Redesigning a nanobody against a RelE/ParE family toxin

The target was a RelE/ParE family protein, the toxin of a toxin-antitoxin system from an unclassified Rhizobium. The site was a mostly helical surface where nonpolar side chains lay among charged ones.

The target sequence, possibly one domain of the protein: MKLAVKPAARDDMLLQLSYLAERGGEELGLRFLHAAEQSFVRLLEYPNSGTPTTFGNSKLAGIRSWPVPGFEDIRAYYTVENGSVTILRVLHGRRNVVGILGGN

The starting nanobody sequence: EVQLVESGGGLVQAGGSLRLSCAASGFTISDTIIYWYRQAPGKEREWVAAISALGFTAYADSVKGRFTISRDNSKNTVYLQMNSLKPEDTAVYYCNVVRFFNIDSYKRYWGQGTQVTVSS

Computed backbone of the complex, before any changes:
């Protein structure tokens, strides 16, 4: 099983890291980065652990989400295809997740 | 005993290149987050570059496109390739390693620093 992280997901992680570090200090940002990366490793071992995430939108079929431990308002959105776990986005739950993932 | 030893600093003309190394001993860097910081005389220490355990990199705007952080876990060493150097890059450069012991526990280690001087 291979890990792929889309550029948008990488940018999401850097944005969340910056936001958390600014508000809660460097330590909070470091804990987030570590927890997020450990989540990706877990998904390689147990790729179907995430919650199916369609929101009633057929464009989102096959997408799953997994909360970042210790940062449960932030979720990794991913797919499992062709022996790969692909991280699409890493988003805060108050964001327009349906619009973002639906190609808006 | 945990140690971080920076090397590769020196005097270089503007436009030149240097490669800094940070060799770790007493632990392995495999599951660590690693930073380069720098501090010019009379200024606060500032972040320069970071690399995560999975190899994700980030850079300060002032060095983006010119500096590259990398890691070689087999040599237990982190590098900073510095190209197109400018006089304003003159500083002591520190490597900084964040080592996690569990989800809620980590420790930060600093090297002694290595001087980089860029002449005009």
């Amino acid at each position: 099983m291979k890990l792929a992280v889309k550029p948008a997901a990488r940018d999401d992680m850097l944005l969340q890291l910056s936001y958390l570090a600014e508000r809660g200090g460097e330590e909070l940002g470091l804990r987030f980065l570590h927890a997020a990366e450990q989540s990706f490793v877990r998904l390689l071992e147990y790729p179907n652990s995430g919650t199916p995430t369609t929101f009633g939108n057929s464009k989102l079929a096959g997408i799953r989400s997994w909360p970042v431990p210790g940062f449960e308002d932030i979720r990794a959105y991913y797919t499992v295809e062709n022996g790969s776990v692909t991280i699409l986005r890493v988003l805060h739950g108050r964001r327009n997740v349906v619009g973002i993932l639906g190609g808006n | 005993e945990v140690q971080l030893v920076e090397s590769g600093g020196g005097l270089v003309q503007a436009g030149g290149s240097l490669r800094l190394s940070c060799a770790a001993s007493g632990f392995t860097i495999s599951d660590t987050i690693i930073y380069w910081y720098r501090q010019a005389p009379g200024k606060e220490r500032e972040w320069v570059a970071a690399i995560s355990a999975l190899g994700f990199t980030a850079y300060a705007d002032s060095v983006k496109g010119r500096f590259t952080i990398s890691r070689d876990n087999s040599k237990n060493t982190v590098y900073l390739q510095m190209n197109s150097l400018k006089p304003e890059d003159t500083a002591v450069y520190y490597c900084n390693v964040v080592r996690f012991f569990n989800i809620d526990s980590y420790k930060r280690y600093w090297g002694q620093g290595t001087q980089v001087t860029v002449s005009s």

Residues are numbered sequentially along each chain, not by an antibody scheme. Nothing was measured: the structures were predicted, and each outcome came from comparing their computed interface scores.

At the start, the binder's second loop, CDR2, hydrogen bonded to target Glu37 and laid Leu54 and Phe56 against largely nonpolar surface. Side chains from CDR1 and CDR3 gathered around target Leu30, and CDR3 formed salt bridges with target Glu26 and Arg31. A script chose the changes, making each variant from the working design, the best one up to that point.

The first variant changed binder aspartate 31 to glycine and tyrosine 106 to phenylalanine, and it was superior by the score. In CDR1, Asp31 had made no steady contact, while Gly31 grazed target His34. In CDR3, Phe106 still lay against target Glu27 and Leu30 but lacked the tyrosine's hydrogen bond to Glu27. Elsewhere, binder Ile103 gained contact with target Ala35, binder Ile33 left target Leu30, and binder Tyr37 lost its hydrogen bond to target Glu26. Neither change could be credited alone, and both were kept.

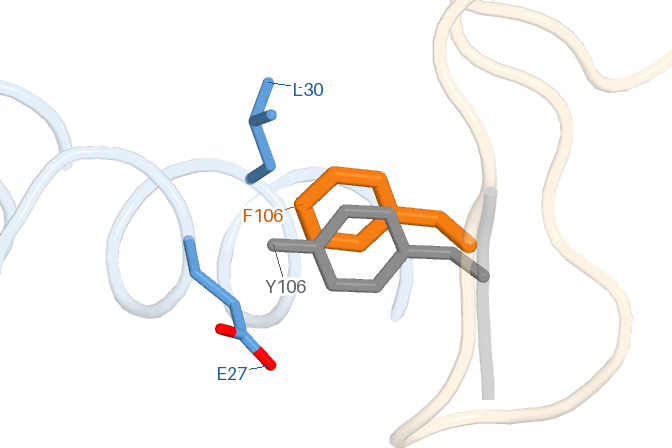
Tyrosine 106 to phenylalanine beside target Glu27 and Leu30, with the old side chain gray, the new one orange and target residues blue. Dashes in these pictures mark polar contacts in a single prediction; a bond that most other predictions lack is treated as absent in the text.

Changing glycine 31 to asparagine, phenylalanine 100 to leucine and aspartate 104 to histidine gave a far poorer predicted binder. In CDR3, Phe100 had rested on target Leu30 and His34, and Asp104 had paired with target Arg31, while Gly31 had only brushed the surface. The variant could not be placed with confidence. Lost ring packing, lost charge or the added side chain at 31 could each have contributed.

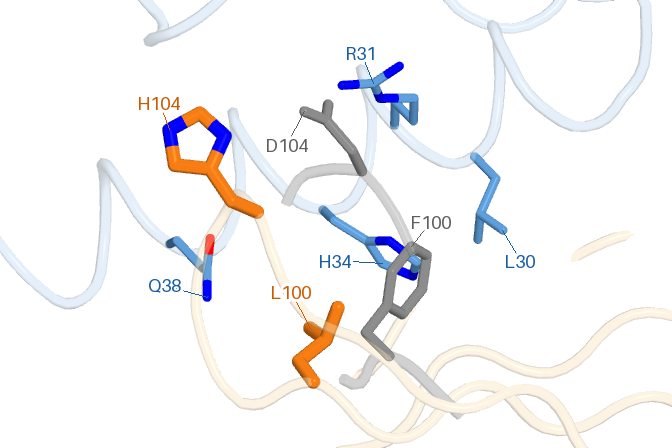
Phenylalanine 100 to leucine and aspartate 104 to histidine, near target Leu30, Arg31 and His34.

With leucine 54 changed to tryptophan in CDR2, the design was far inferior by the score. Leu54 had fitted against target Glu37 and Phe40, and no reliable complex emerged with tryptophan. Its double ring was probably too bulky for that space.

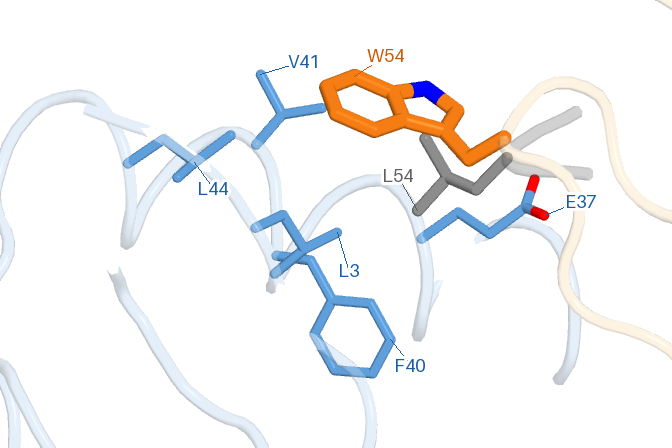
Leucine 54 to tryptophan, with target Leu3, Glu37, Phe40, Val41 and Leu44.

A change of phenylalanine 106 to lysine made a much poorer predicted binder. The ring had covered target Glu27 and Leu30, and without it the binding position became uncertain. Lysine could in principle pair with the glutamate, but the result suggested that a broad nonpolar face mattered more here.

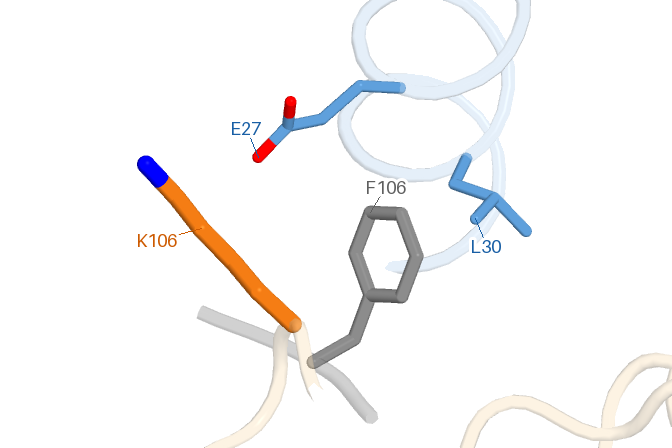
Phenylalanine 106 to lysine beside target Glu27 and Leu30.

Aspartate 104 to tyrosine produced a better predicted binder and entered the working design. Asp104 had formed a salt bridge with target Arg31, whereas Tyr104 only just reached that residue. Exposed salt bridges often contribute little because both charges are already well served by water, but the contacts did not explain the gain.

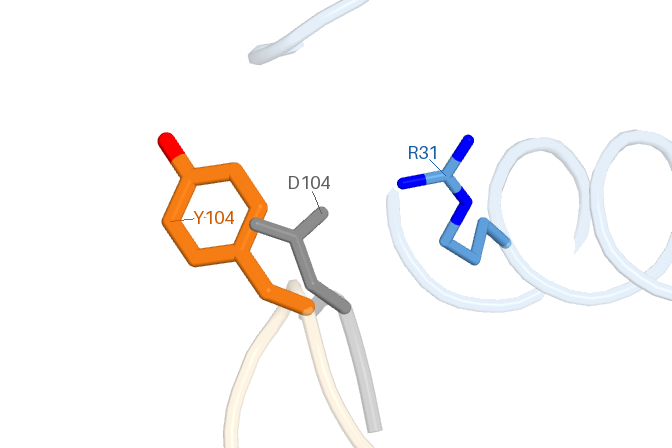
Aspartate 104 to tyrosine beside target Arg31.

The next variant combined glycine 31 to threonine, phenylalanine 56 to lysine and phenylalanine 106 to arginine, and it was far inferior by the score. Binder Phe56 had contacted target Val5 and Met13, Phe106 had covered target Glu27 and Leu30, and Gly31 had skimmed target His34. No dependable arrangement replaced these contacts. Trading two packed rings for charged groups was a plausible cause, though the changes could not be separated.

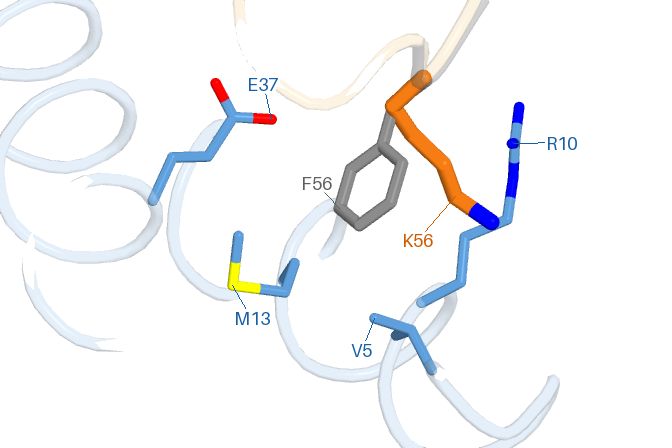
Phenylalanine 56 to lysine, overlaid on the earlier pose, with target Val5, Arg10, Met13 and Glu37.

Within CDR2, serine 52 to arginine, leucine 54 to histidine and threonine 57 to tyrosine together gave a far poorer predicted binder. Ser52 had hydrogen bonded to target Glu37, Leu54 had leaned on target Glu37 and Phe40, and Thr57 had shared a backbone hydrogen bond with target Arg10. The prediction no longer settled on a position, perhaps because the larger side chains crowded a closely fitted loop.

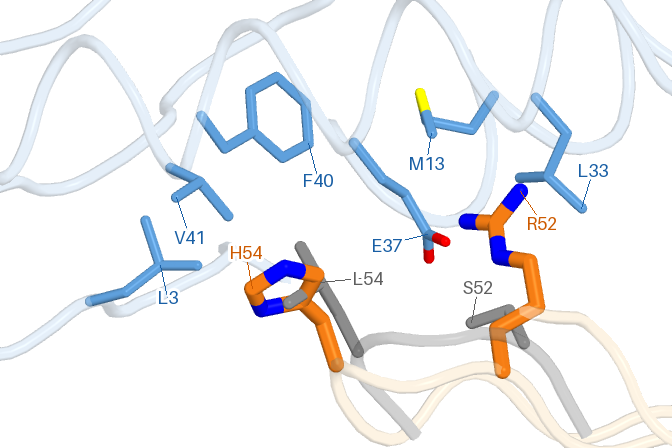
Serine 52 to arginine and leucine 54 to histidine, overlaid on the earlier pose, near target Leu33, Glu37 and Phe40.

Changing alanine 53 to serine, valine 98 to isoleucine and phenylalanine 106 to glycine left the design much inferior by the score. Binder Ala53 had made a backbone hydrogen bond to target Glu37, and binder Val98 had lightly touched target Leu30. The variant had no trustworthy placement. Glycine removed the ring lying on target Glu27 and Leu30, a likely cost given the earlier lysine result, although the other changes may have added to it.

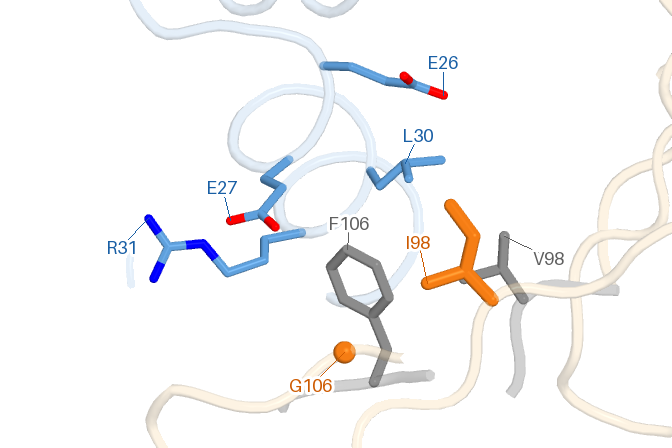
Phenylalanine 106 to glycine and valine 98 to isoleucine, overlaid on the earlier pose, with target Glu26, Glu27, Leu30 and Arg31.

A variant with phenylalanine 56 to isoleucine, arginine 99 to lysine and serine 105 to asparagine was superior by the score. Where Phe56 had met target Val5 and Met13, Ile56 met target Arg10, Met13 and Leu14. Binder Ser52 gained packing against target Leu33, and binder Leu54 gained contact with target Leu3 and a backbone hydrogen bond to target Glu37. CDR3 positions 99 and 105 had no steady contact before or after. The smaller isoleucine may have let CDR2 settle closer, but it was not tested alone. All three changes were carried forward.

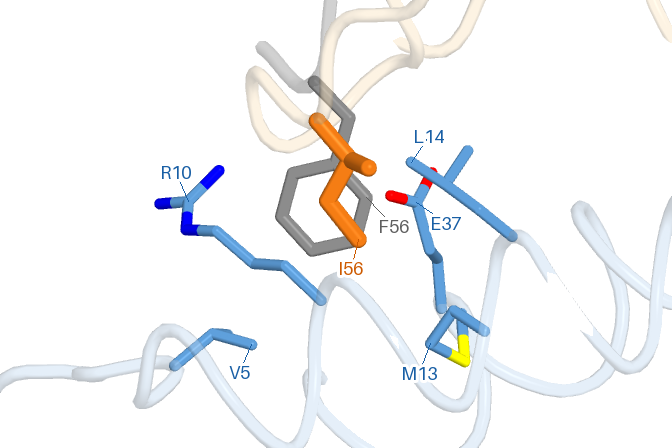
Phenylalanine 56 to isoleucine, near target Val5, Arg10, Met13 and Leu14.

Leucine 54 to phenylalanine, asparagine 102 to glycine and isoleucine 103 to asparagine made a poorer predicted binder. Phe54 kept the contacts with target Leu3 and Glu37, including the backbone hydrogen bond, but exchanged target Phe40 for Val41. In CDR3, Gly102 formed a backbone hydrogen bond to target His34, which Asn102 had only grazed. Asn103 kept a faint contact with that histidine and lost one with target Arg31. The shift away from Phe40 may have mattered, but so might a more flexible CDR3.

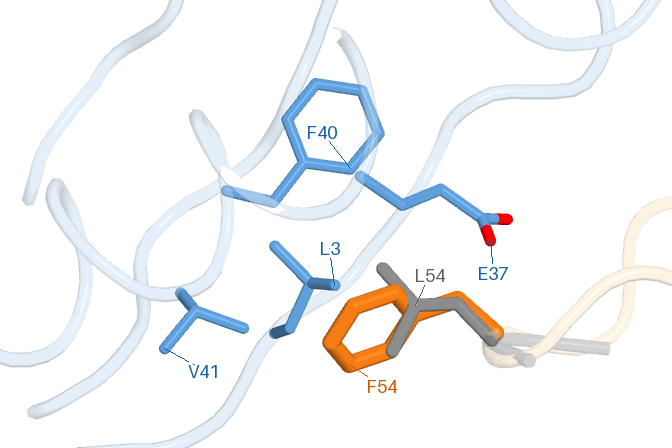
Leucine 54 to phenylalanine, with target Leu3, Glu37, Phe40 and Val41.

On its own, serine 52 to arginine was far inferior by the score. Ser52 had sat against target Leu33 while hydrogen bonding to target Glu37, and arginine yielded no convincing complex. Although its charge complemented the glutamate, its long side chain probably could not fit where the small hydroxyl had.

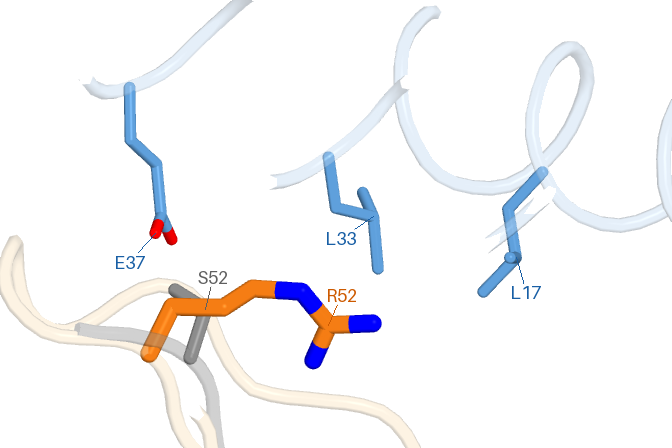
Serine 52 to arginine, with target Leu17, Leu33 and Glu37.

Changing tyrosine 104 to glutamate left the score about level, so tyrosine stayed. In the working design Tyr104 now lay against target Arg31, and Glu104 did likewise, without forming a salt bridge. A negative charge here apparently offered no advantage.

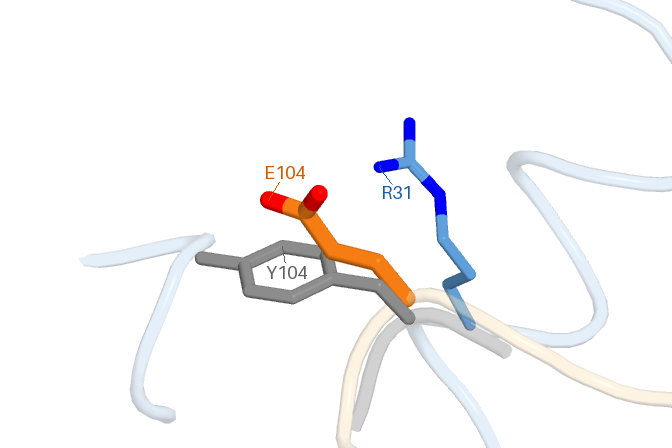
Tyrosine 104 to glutamate beside target Arg31.

When phenylalanine 100 was changed to asparagine, the result was a far poorer predicted binder. The ring had spanned target Leu30, Arg31 and His34, and with asparagine the binder could not be positioned reliably. A small polar amide presumably could not replace that broad cover over the helix. This also suggested that losing Phe100 had contributed to the result of the earlier variant with leucine there.

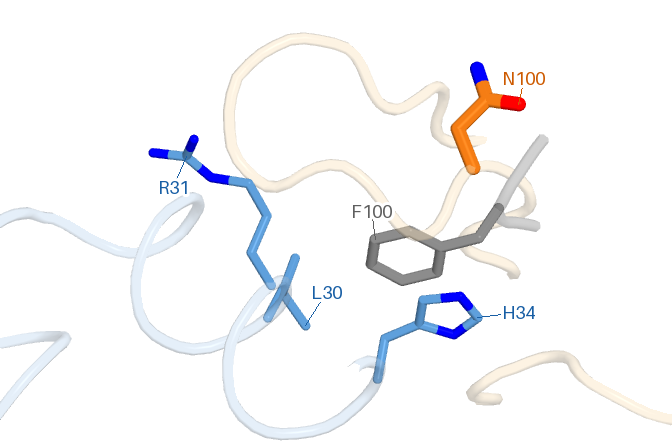
Phenylalanine 100 to asparagine, overlaid on the earlier pose, with target Leu30, Arg31 and His34.

Tyrosine 104 to isoleucine made no clear difference to the score and was not adopted. Ile104 only brushed target Arg31, against which the tyrosine had packed. With aromatic, acidic and aliphatic side chains faring alike, this position seemed tolerant, and why aspartate had done less well remained unclear.

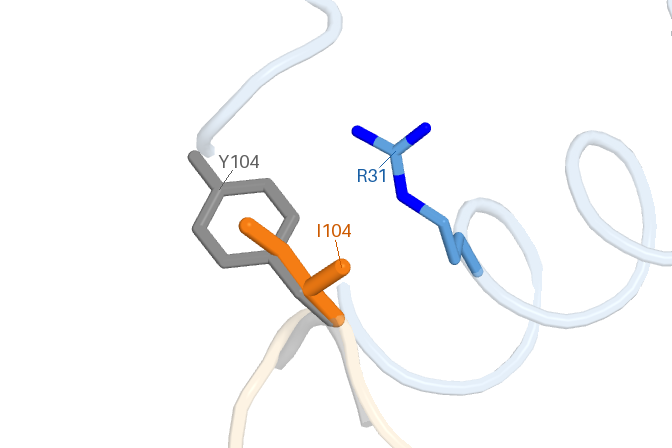
Tyrosine 104 to isoleucine beside target Arg31.

In CDR2, alanine 58 to arginine gave a better predicted binder, which became the working design. Ala58 had touched target Leu14, while Arg58 reached both Leu14 and Leu17. No salt bridge appeared, so the gain probably came from the hydrocarbon stretch of arginine covering more of the two leucines.

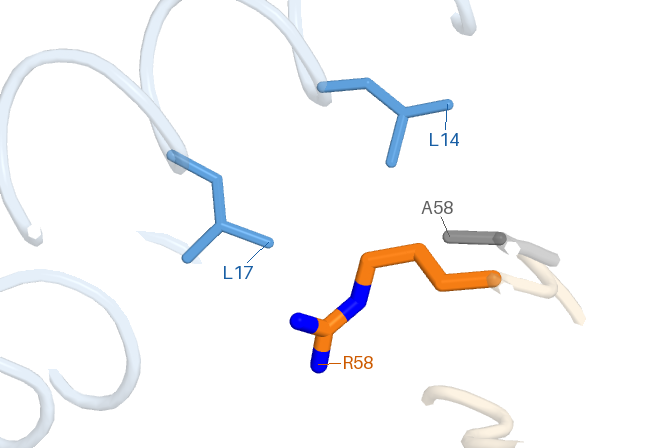
Alanine 58 to arginine, with target Leu14 and Leu17.

The combination of isoleucine 56 to histidine, isoleucine 103 to alanine and arginine 108 to tyrosine was far inferior by the score, and the binder moved to a different pose. Ile56 had nestled against target Arg10, Met13 and Leu14, whereas His56 merely grazed target Glu26. Ile103 had skimmed target Arg31, His34 and Pro69, while Ala103 met target Tyr19 through packing and a backbone hydrogen bond. Arg108's salt bridge with target Glu26 was gone, and Tyr108 found no steady partner. The new contacts probably reflected the loss of the original fit.

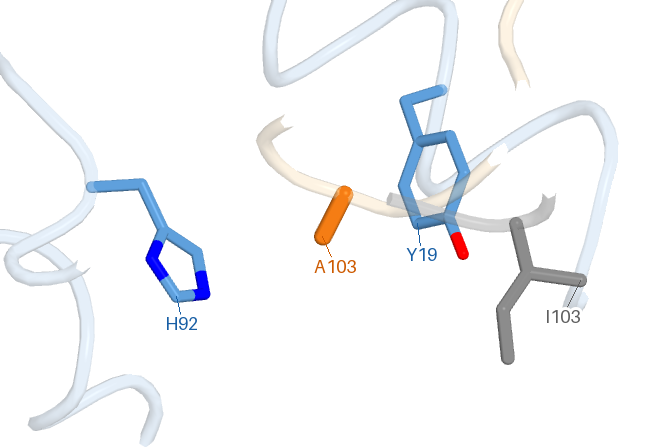
Isoleucine 103 to alanine, with the old binder overlaid on the new pose, near target Tyr19 and His92.

Arginine 108 to serine, in CDR3, yielded a much poorer predicted binder. Arg108 had formed the salt bridge with target Glu26, and the short, neutral serine left the binder without a well-defined position. Unlike the pair once made by binder Asp104, this charge pair appeared to anchor the interface.

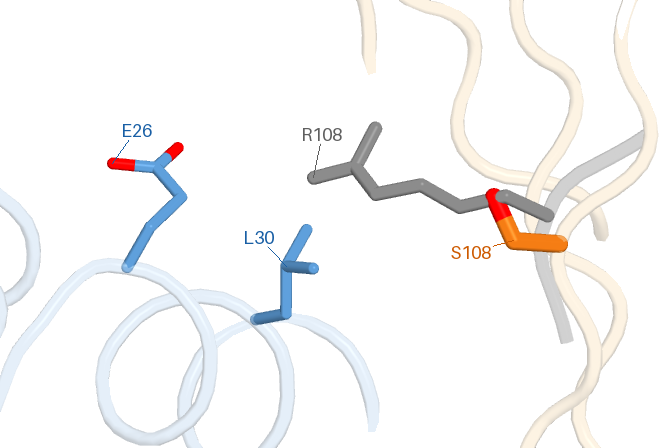
Arginine 108 to serine, with target Glu26 and Leu30.

The best design overall was the one that introduced Arg58, and it also carried Gly31, Ile56, Lys99, Tyr104, Asn105 and Phe106. It was far superior to the start by the score, and its interface was predicted with confidence.

Its sequence: EVQLVESGGGLVQAGGSLRLSCAASGFTISGTIIYWYRQAPGKEREWVAAISALGITRYADSVKGRFTISRDNSKNTVYLQMNSLKPEDTAVYYCNVVKFFNIYNFKRYWGQGTQVTVSS

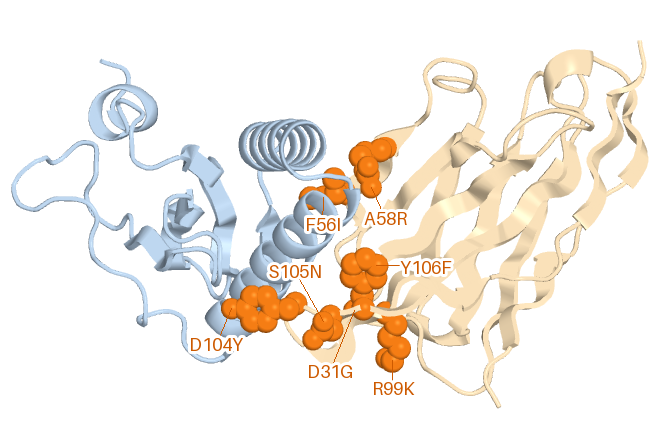
The whole final complex, with the target pale blue, the binder pale orange and side chains that differ from the start as orange spheres.

For this target, the predictions favored nonpolar cover around target Leu30, supplied by binder Ile33, Tyr35 and Val98 and the rings of Phe100 and Phe106, with binder Arg108 pairing with target Glu26 nearby. In CDR2 they favored a small hydrogen bond donor at 52, backbone hydrogen bonds from 53 and 54 to target Glu37, medium-sized aliphatic side chains at 54 and 56, and a long side chain at 58 reaching target Leu14 and Leu17. Binder position 104 allowed more freedom.

The predictions argued against arginine at 52, tryptophan at 54, polar or charged replacements for the rings at 100 and 106, and removal of the arginine at 108. A nearby opposite charge on the target was not reason enough to add a charge to the binder, as size and packing usually seemed to matter more.